The starting design was a nanobody modelled against an HTH arsR-type domain-containing protein from Enterococcus, with all three CDR loops resting on the target's strands and neighboring helices.

Target sequence: MKNKIVDNNHDPVLQALQAVSDPIRLNILTCLLLDGEKRITSEKYNIVKSTLSHHIKLLKDALLIQEIKIGTAKTYVLNQEYIQQELPGLIELIRFRAGNTTK

Starting nanobody: EVQLVESGGGVVQPGGSLRLSCAASGFTFSFVNSYWYRQAAGIERELIASIFGNGRTLYVDSVKGRFTISRDNSENTMYLQMNSLRAEDTGLYYCAAWVFRRSSLFTPSAKDYWGQGTLVTVSS

A model of the two together, with the target as the first chain:
């Protein structure tokens, strides 16, 4: 078994900030925060499927979301423990942004 | 070290009830996405109940209305209350939790941690 390459310059907080610095990824997180666990579709965000897969990968790699399988379907949920422990204030910021959106 | 230890399995008649417990050490269940799975002989382990970090719960149709997942953060224990048990509920029941760990030498990672399983047998 080979060891993973260790990235001594890796900063998980920076990775998370980079992952949320996109309107689509931020909106995905907002939906998961407000609506709970969800399937995520490319049609909701008016993007192609490969672009959605890229966004999901960035959120998963940053440990912001977890993918779970319910039957044959993939569902996504926030990693609330990680966010609260390692990214304090992120949930509050997302909620504040969502509350400032006009109807 | 993260550990999950199930207890409460046993033999019960159809229509009976059991309460499974999953005690955690090395992390706390607060805000952790946590799960019960079951595995009948010869088939793949299946998710049956979830309790998410925000407290929401989700059940597969085959157990909905009969099973209740819960947690007690003061005792750091997750439960599965199983009512109206049927023969098809027989199997090995596992608790699982998705927990992140940090190492001073490595990036943080998160993965599922599993208990050893507790056997539930429903027979007349």
């Amino acid at each position: 078994m080979k060891n993973k390459i260790v990235d001594n310059n890796h900063d998980p907080v920076l990775q998370a900030l980079q992952a949320v610095s996109d309107p689509i990824r931020l909106n995905i997180l907002t939906c998961l925060l407000l609506d709970g666990e969800k399937r995520i579709t490319s049609e909701k965000y008016n993007i192609v499927k490969s672009t959605l897969s890229h966004h999901i990968k960035l959120l998963k790699d940053a440990l912001l979301i977890q993918e779970i399988k319910i039957g044959t379907a993939k569902t996504y949920v926030l990693n609330q423990e990680y966010i609260q422990q390692e990214l304090p204030g992120l949930i509050e910021l997302i909620r504040f942004r969502a509350g400032n959106t006009t109807k | 070290e993260v550990q999950l230890v199930e207890s409460g399995g046993g033999v019960v008649q159809p229509g009976g009830s059991l309460r499974l417990s999953c005690a955690a050490s090395g992390f706390t269940f607060s805000f952790v996405n946590s799960y019960w799975y079951r595995q009948a002989a010869g088939i793949e382990r299946e998710l049956i109940a979830s309790i998410f970090g925000n407290g929401r719960t989700l059940y597969v149709d085959s157990v909905k209305g009969r099973f209740t997942i819960s947690r007690d953060n003061s005792e750091n224990t997750m439960y599965l209350q199983m009512n109206s048990l049927r023969a098809e509920d027989t199997g090995l029941y596992y608790c699982a939790a998705w927990v992140f760990r940090r190492s001073s030498l490595f990036t943080p990672s998160a993965k599922d941690y599993w208990g050893q399983g507790t056997l539930v047998t429903v027979s007349s």

With each chain numbered sequentially, not by an antibody scheme, CDR1 placed N33 and Y35 in hydrogen bonds with target Q66, while F31 lay against the helix bearing target Q80, E81 and Q84. In CDR2, F52 covered target I68 and V77, and R56 formed a salt bridge with target E37. CDR3 set W98 against target Q66 and N79, laid F100 along the helix and paired R102 with target E86. All structures and outcomes were computed, not measured, with each effect judged by comparing predicted interfaces.

Trial 1 made the replacement Y35R, which was predicted to weaken binding greatly. The tyrosine had hydrogen-bonded to target Q66 and leaned on I68, whereas the variant could not be placed reliably. A flexible, charged chain was probably a poor substitute for a ring that served both a polar and a nonpolar neighbor.

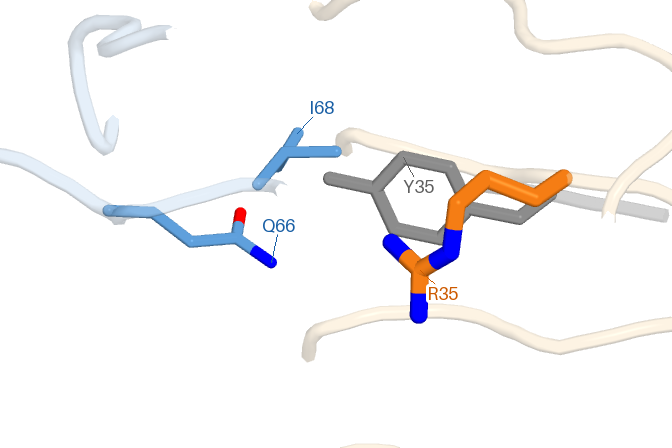
Y35R beside target Q66 and I68, with the old side chain in gray, the new one in orange and target residues in blue. Dashes in these pictures mark polar contacts in a single prediction; the text goes by what most predictions agree on, which may be fewer bonds.

Trial 2 combined F31L and P108E, and the modelled interface deteriorated. F31 had rested on target Q80, E81 and Q84, and P108 on target P12. No dependable pose emerged, so the cost of removing the aromatic ring could not be separated from that of trading a rigid proline for an acid.

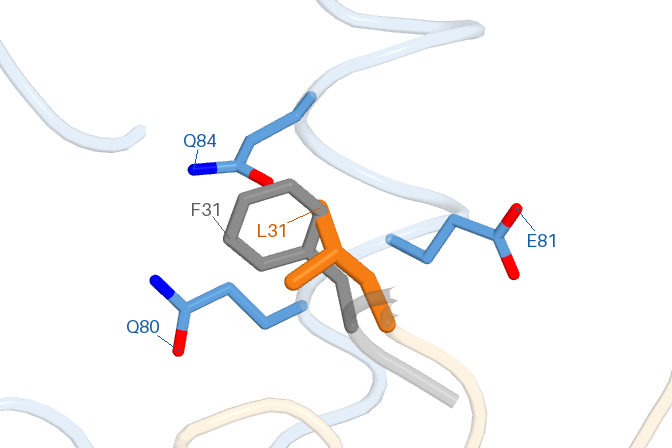
F31L with target Q80, E81 and Q84.

In trial 3, D112N was predicted to improve binding. This CDR3 position only grazed target Q66 before and after, although binder Y35 gained packing against that glutamine. Removing a negative charge beside Q66 may have helped, but the contacts gave little explanation. The variant became the incumbent, the best design so far and the basis for further replacements.

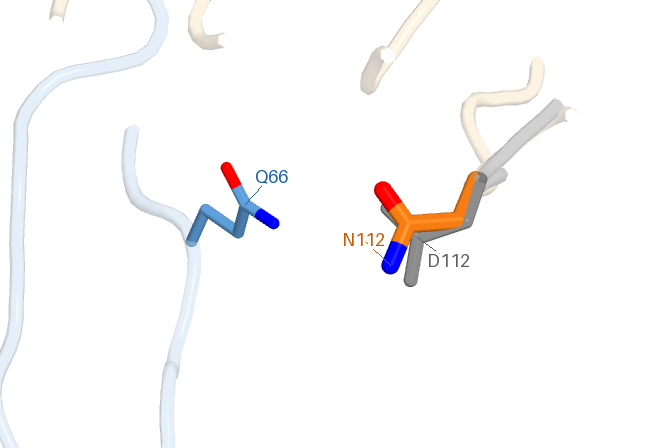
D112N near target Q66.

Trial 4 introduced N33R and was predicted to destabilize the complex severely. The asparagine had made hydrogen bonds to target Q66 and the backbone of L78 while touching V77. Arginine left the pose uncertain, suggesting that a site fitted to a short amide could not accommodate so long a side chain.

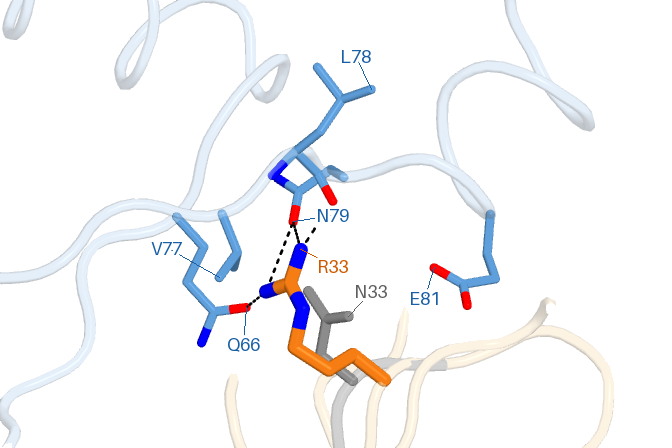
N33R among target Q66, V77, L78, N79 and E81.

With G53N in trial 5, the modelled interface deteriorated sharply. The CDR2 glycine had just brushed target Q80, and asparagine did little more against Q80 and E81. Binder W98 gained packing on target N79, but F31 lost its contacts with target Q80 and Q84 and its backbone hydrogen bond to E81. The added side chain apparently displaced CDR1 from the helix.

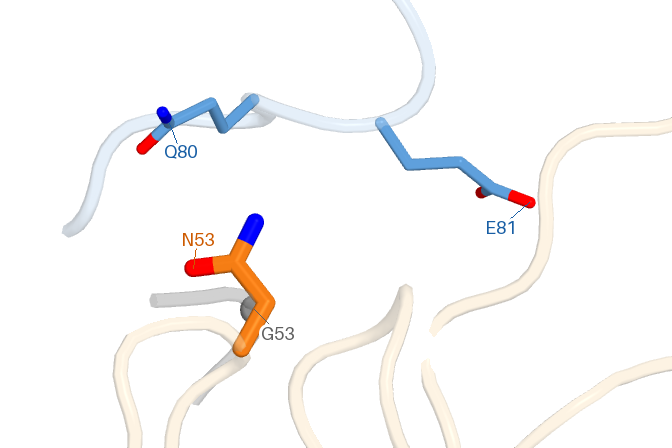
G53N next to target Q80 and E81.

Trial 6 paired N33L with L58N, a combination predicted to impair binding heavily. Leucine is close to asparagine in size, but its side chain cannot hydrogen-bond to target Q66 or L78. L58N also removed a nonpolar partner of target I70. Either loss could have mattered, and the model offered no trustworthy arrangement to inspect.

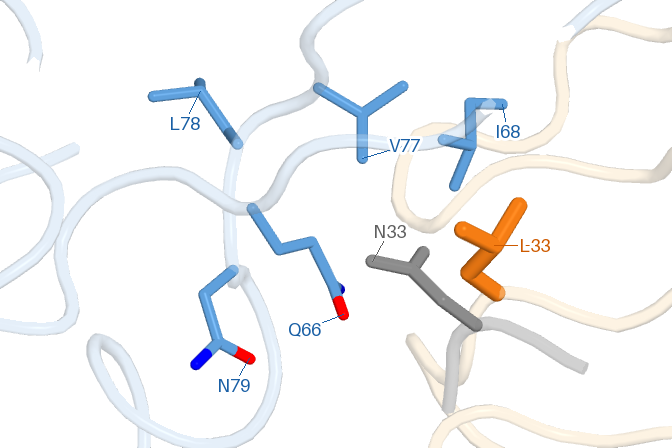
N33L with target Q66, I68, V77, L78 and N79.

W98M, in trial 7, was predicted to diminish binding. In the incumbent, the tryptophan lay against target Q66 and hydrogen-bonded to N79. Methionine kept only the Q66 contact, and its flexible chain may have supported that glutamine less well than a flat ring.

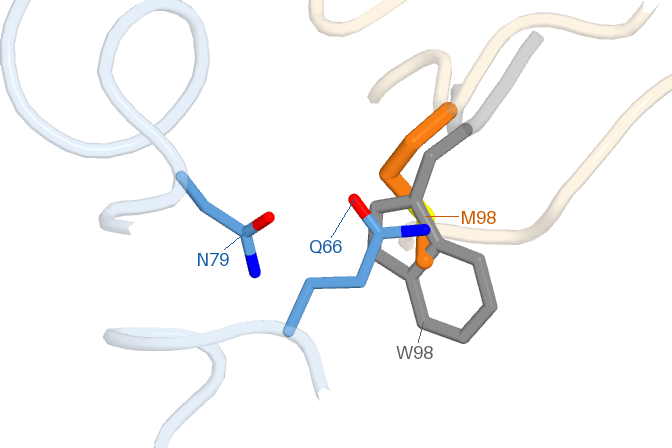
W98M beside target Q66 and N79.

Trial 8 tested N33F, and predicted binding weakened drastically. The variant had no well-defined placement, and a phenyl ring could not have reproduced the hydrogen bonds to target Q66 and L78. Together with the arginine and leucine variants, this suggested that position 33 needed both compactness and polarity.

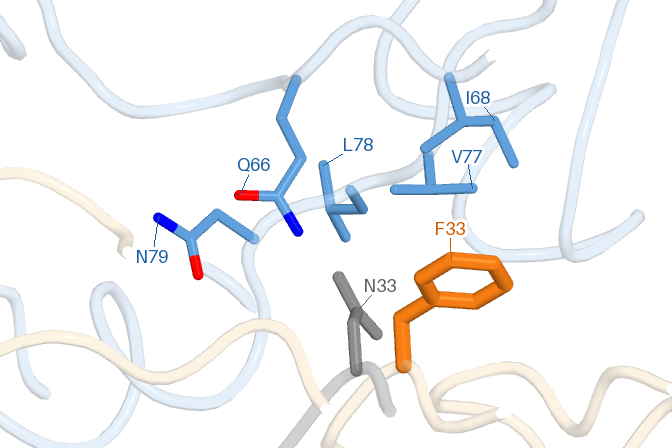
N33F among target Q66, I68, V77, L78 and N79.

In trial 9, W98H was predicted to strengthen binding. Histidine gave up the hydrogen bond to target N79 but formed one with Q66 while still lying against it, and binder N112 now hydrogen-bonded to Q66 as well. The smaller ring plausibly let these polar groups gather around the glutamine. H98 joined N112 in the incumbent.

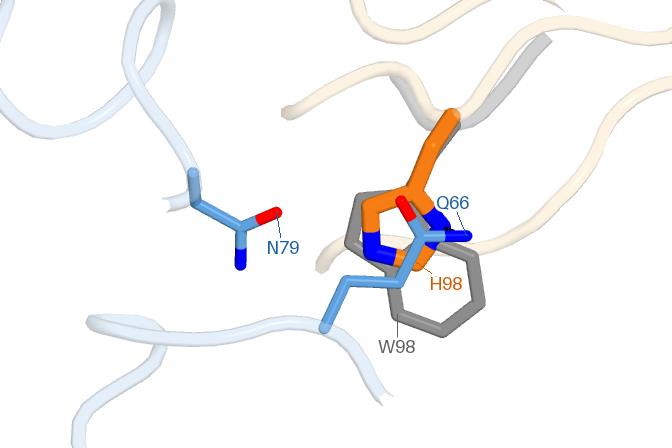
W98H with target Q66 and N79.

Trial 10 brought together F31H and H98T, and the modelled interface deteriorated greatly. H31 preserved the backbone hydrogen bond to target E81 but lost the packing along the helix, whereas T98 kept both kinds of contact with target Q66. Binder N33 and Y35 also lost packing, and F100 exchanged a hydrogen bond to target E81 for contacts with L63 and N79. The pattern pointed toward position 31, though neither replacement was tested alone.

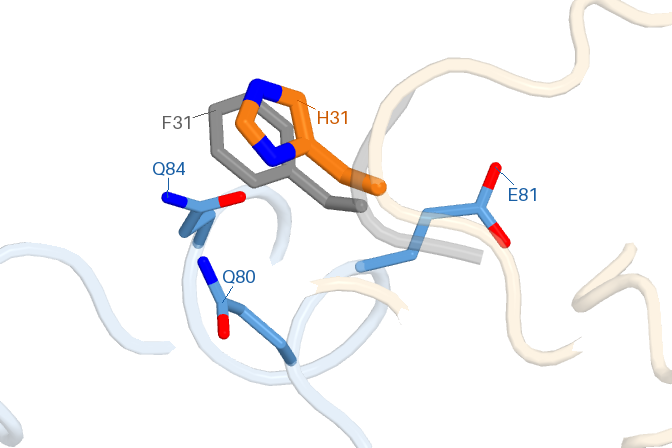
F31H beside target Q80, E81 and Q84.

G53E and R56K, in trial 11, were predicted to destabilize the complex markedly. E53 hydrogen-bonded to the backbone of target Q80 and E81, while K56 bonded to the backbone of target D35 without the salt bridge to E37. Despite some gains elsewhere, binder F31 lost its packing on target Q80 and E81 and its backbone hydrogen bond. As with G53N, a side chain at position 53 seemed to compete with F31 for the helix.

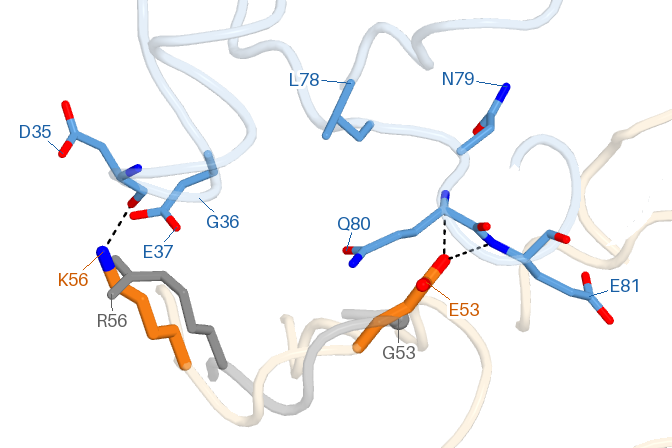
R56K and G53E with target D35, G36, E37 and L78 through E81.

Trial 12 combined F31V with F52Y and was predicted to diminish binding steeply. Valine scarcely reached target E81 and Q85, and the backbone hydrogen bond disappeared. Y52 stayed against target E37 and V77 but no longer met I68. Packing thus thinned on both helix and strand, and either loss may have contributed.

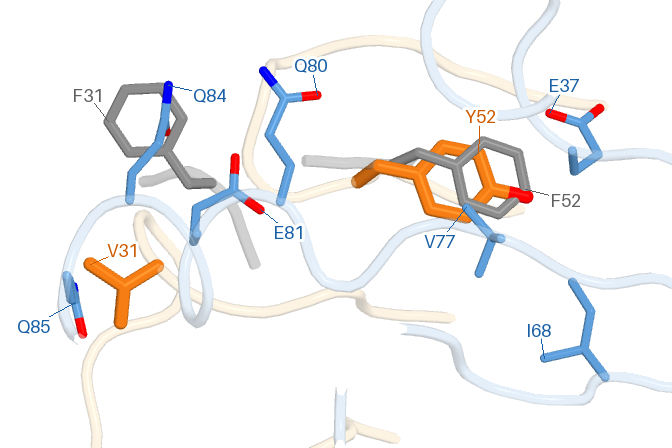
F52Y and F31V with target E37, I68, V77, Q80, E81, Q84 and Q85.

Trial 13 made the replacements H98F and T107E, which together were predicted to boost binding. Phenylalanine surrendered the hydrogen bond to target Q66 but covered both Q66 and N79. E107 settled against target H10, which threonine had only skimmed in the incumbent, and binder F100 gained packing on target E81 and Q85. Broader packing may have outweighed the lost bond, although the credit could not be divided. Both replacements were carried forward.

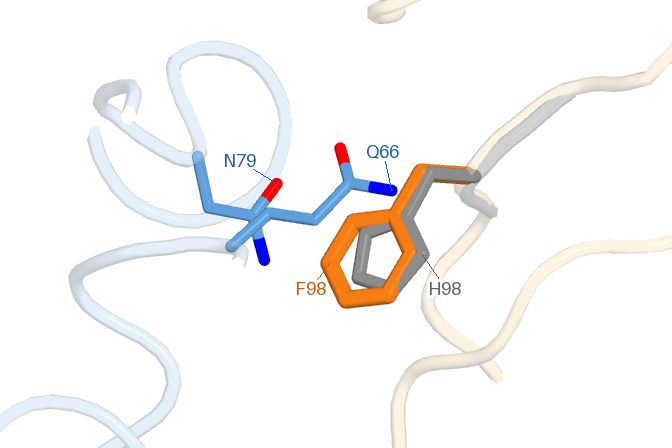
H98F next to target Q66 and N79.

S109P, in trial 14, was predicted to impair binding. Proline pressed on target L63, which serine had hardly reached, and binder A110 and L47 gained contacts too. However, F100 lost its packing on target E81 and Q85, as did L58 on target E37. Stiffening CDR3 may have created local contact at the expense of a more useful fit along the helix.

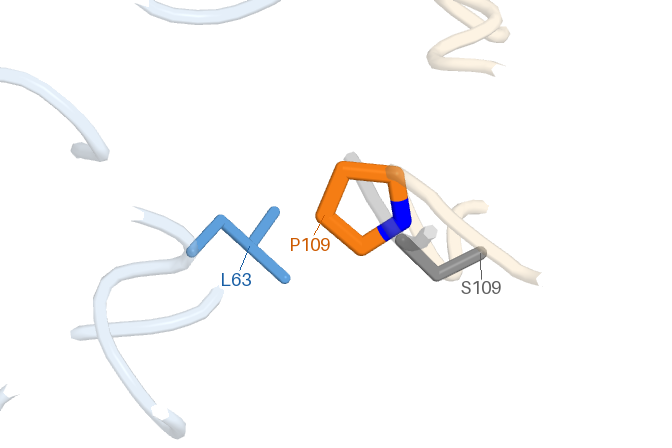
S109P beside target L63.

Trial 15 tested R56K alone, and predicted binding was essentially unchanged. Lysine kept the salt bridge with target E37 and the hydrogen bond to the D35 backbone, shifting its packing from G36 to E37. Either positive side chain therefore seemed adequate, which implicated G53E in the outcome of trial 11. The incumbent retained arginine.

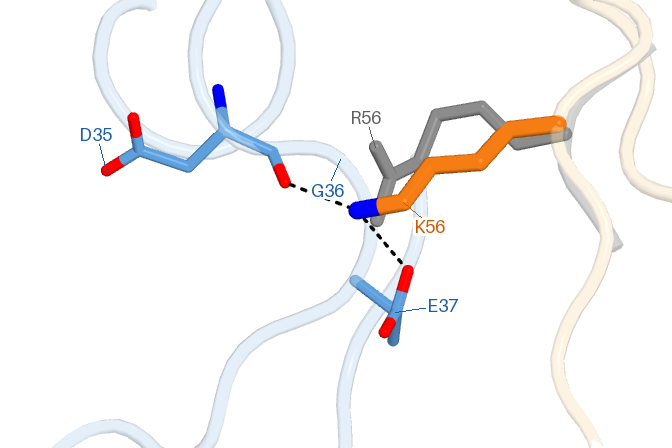
R56K with target D35, G36 and E37.

In trial 16, F52K and A110T were predicted to weaken binding severely. F52 had spanned target E37, I68 and V77, while A110 had only fringe contact with target L63 and N79. The variant could not be positioned with confidence. Placing a charge over the nonpolar I68 and V77 was the likelier cause, but the pairing left this unproven.

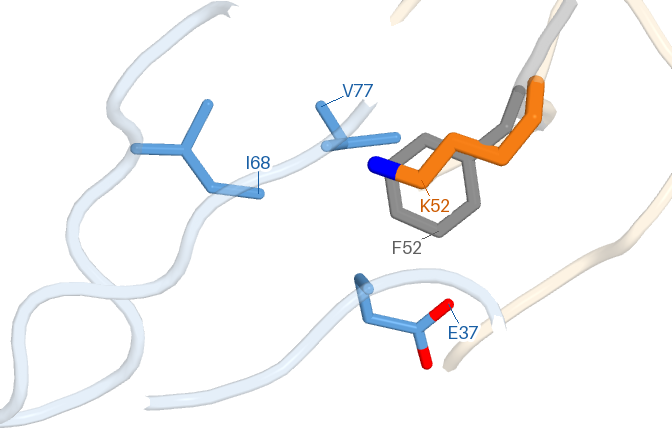
F52K laid onto the earlier design's pose, with target E37, I68 and V77.

The best design overall was the incumbent from trial 13. It differed from the start by W98F, T107E and D112N, all in CDR3, and was predicted to bind far more strongly, with a confidently modelled interface.

Final nanobody: EVQLVESGGGVVQPGGSLRLSCAASGFTFSFVNSYWYRQAAGIERELIASIFGNGRTLYVDSVKGRFTISRDNSENTMYLQMNSLRAEDTGLYYCAAFVFRRSSLFEPSAKNYWGQGTLVTVSS

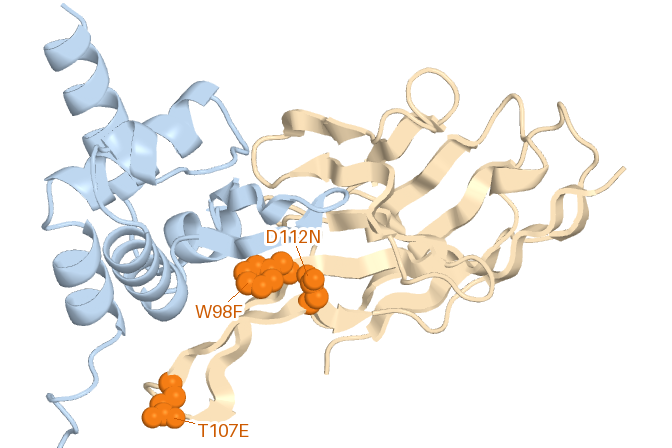
The final complex, with the target in pale blue, the binder in pale orange and the side chains of W98F, T107E and D112N as orange spheres.

The predictions favored a binder that surrounded target Q66 with neutral hydrogen-bonding groups: a compact amide at position 33, tyrosine at 35 and asparagine in preference to aspartate at 112. Beside them, position 98 did best with a modest aromatic ring, either histidine or, in company with E107 against target H10, phenylalanine. The preferred designs also kept F31 and F100 along the target helix and F52 over target I68 and V77. Positive side chains met the target's acids, with arginine or lysine at 56 facing E37 and the unvaried R102 facing E86.

The predictions disfavored arginine at 33 or 35, nonpolar residues at 33, methionine at 98 and proline at 109. Every variant that replaced F31 or F52 also fell behind, though always with a second replacement present. Position 53 was best left as glycine, probably because new contacts there could not repay the loss of F31's hold on the helix.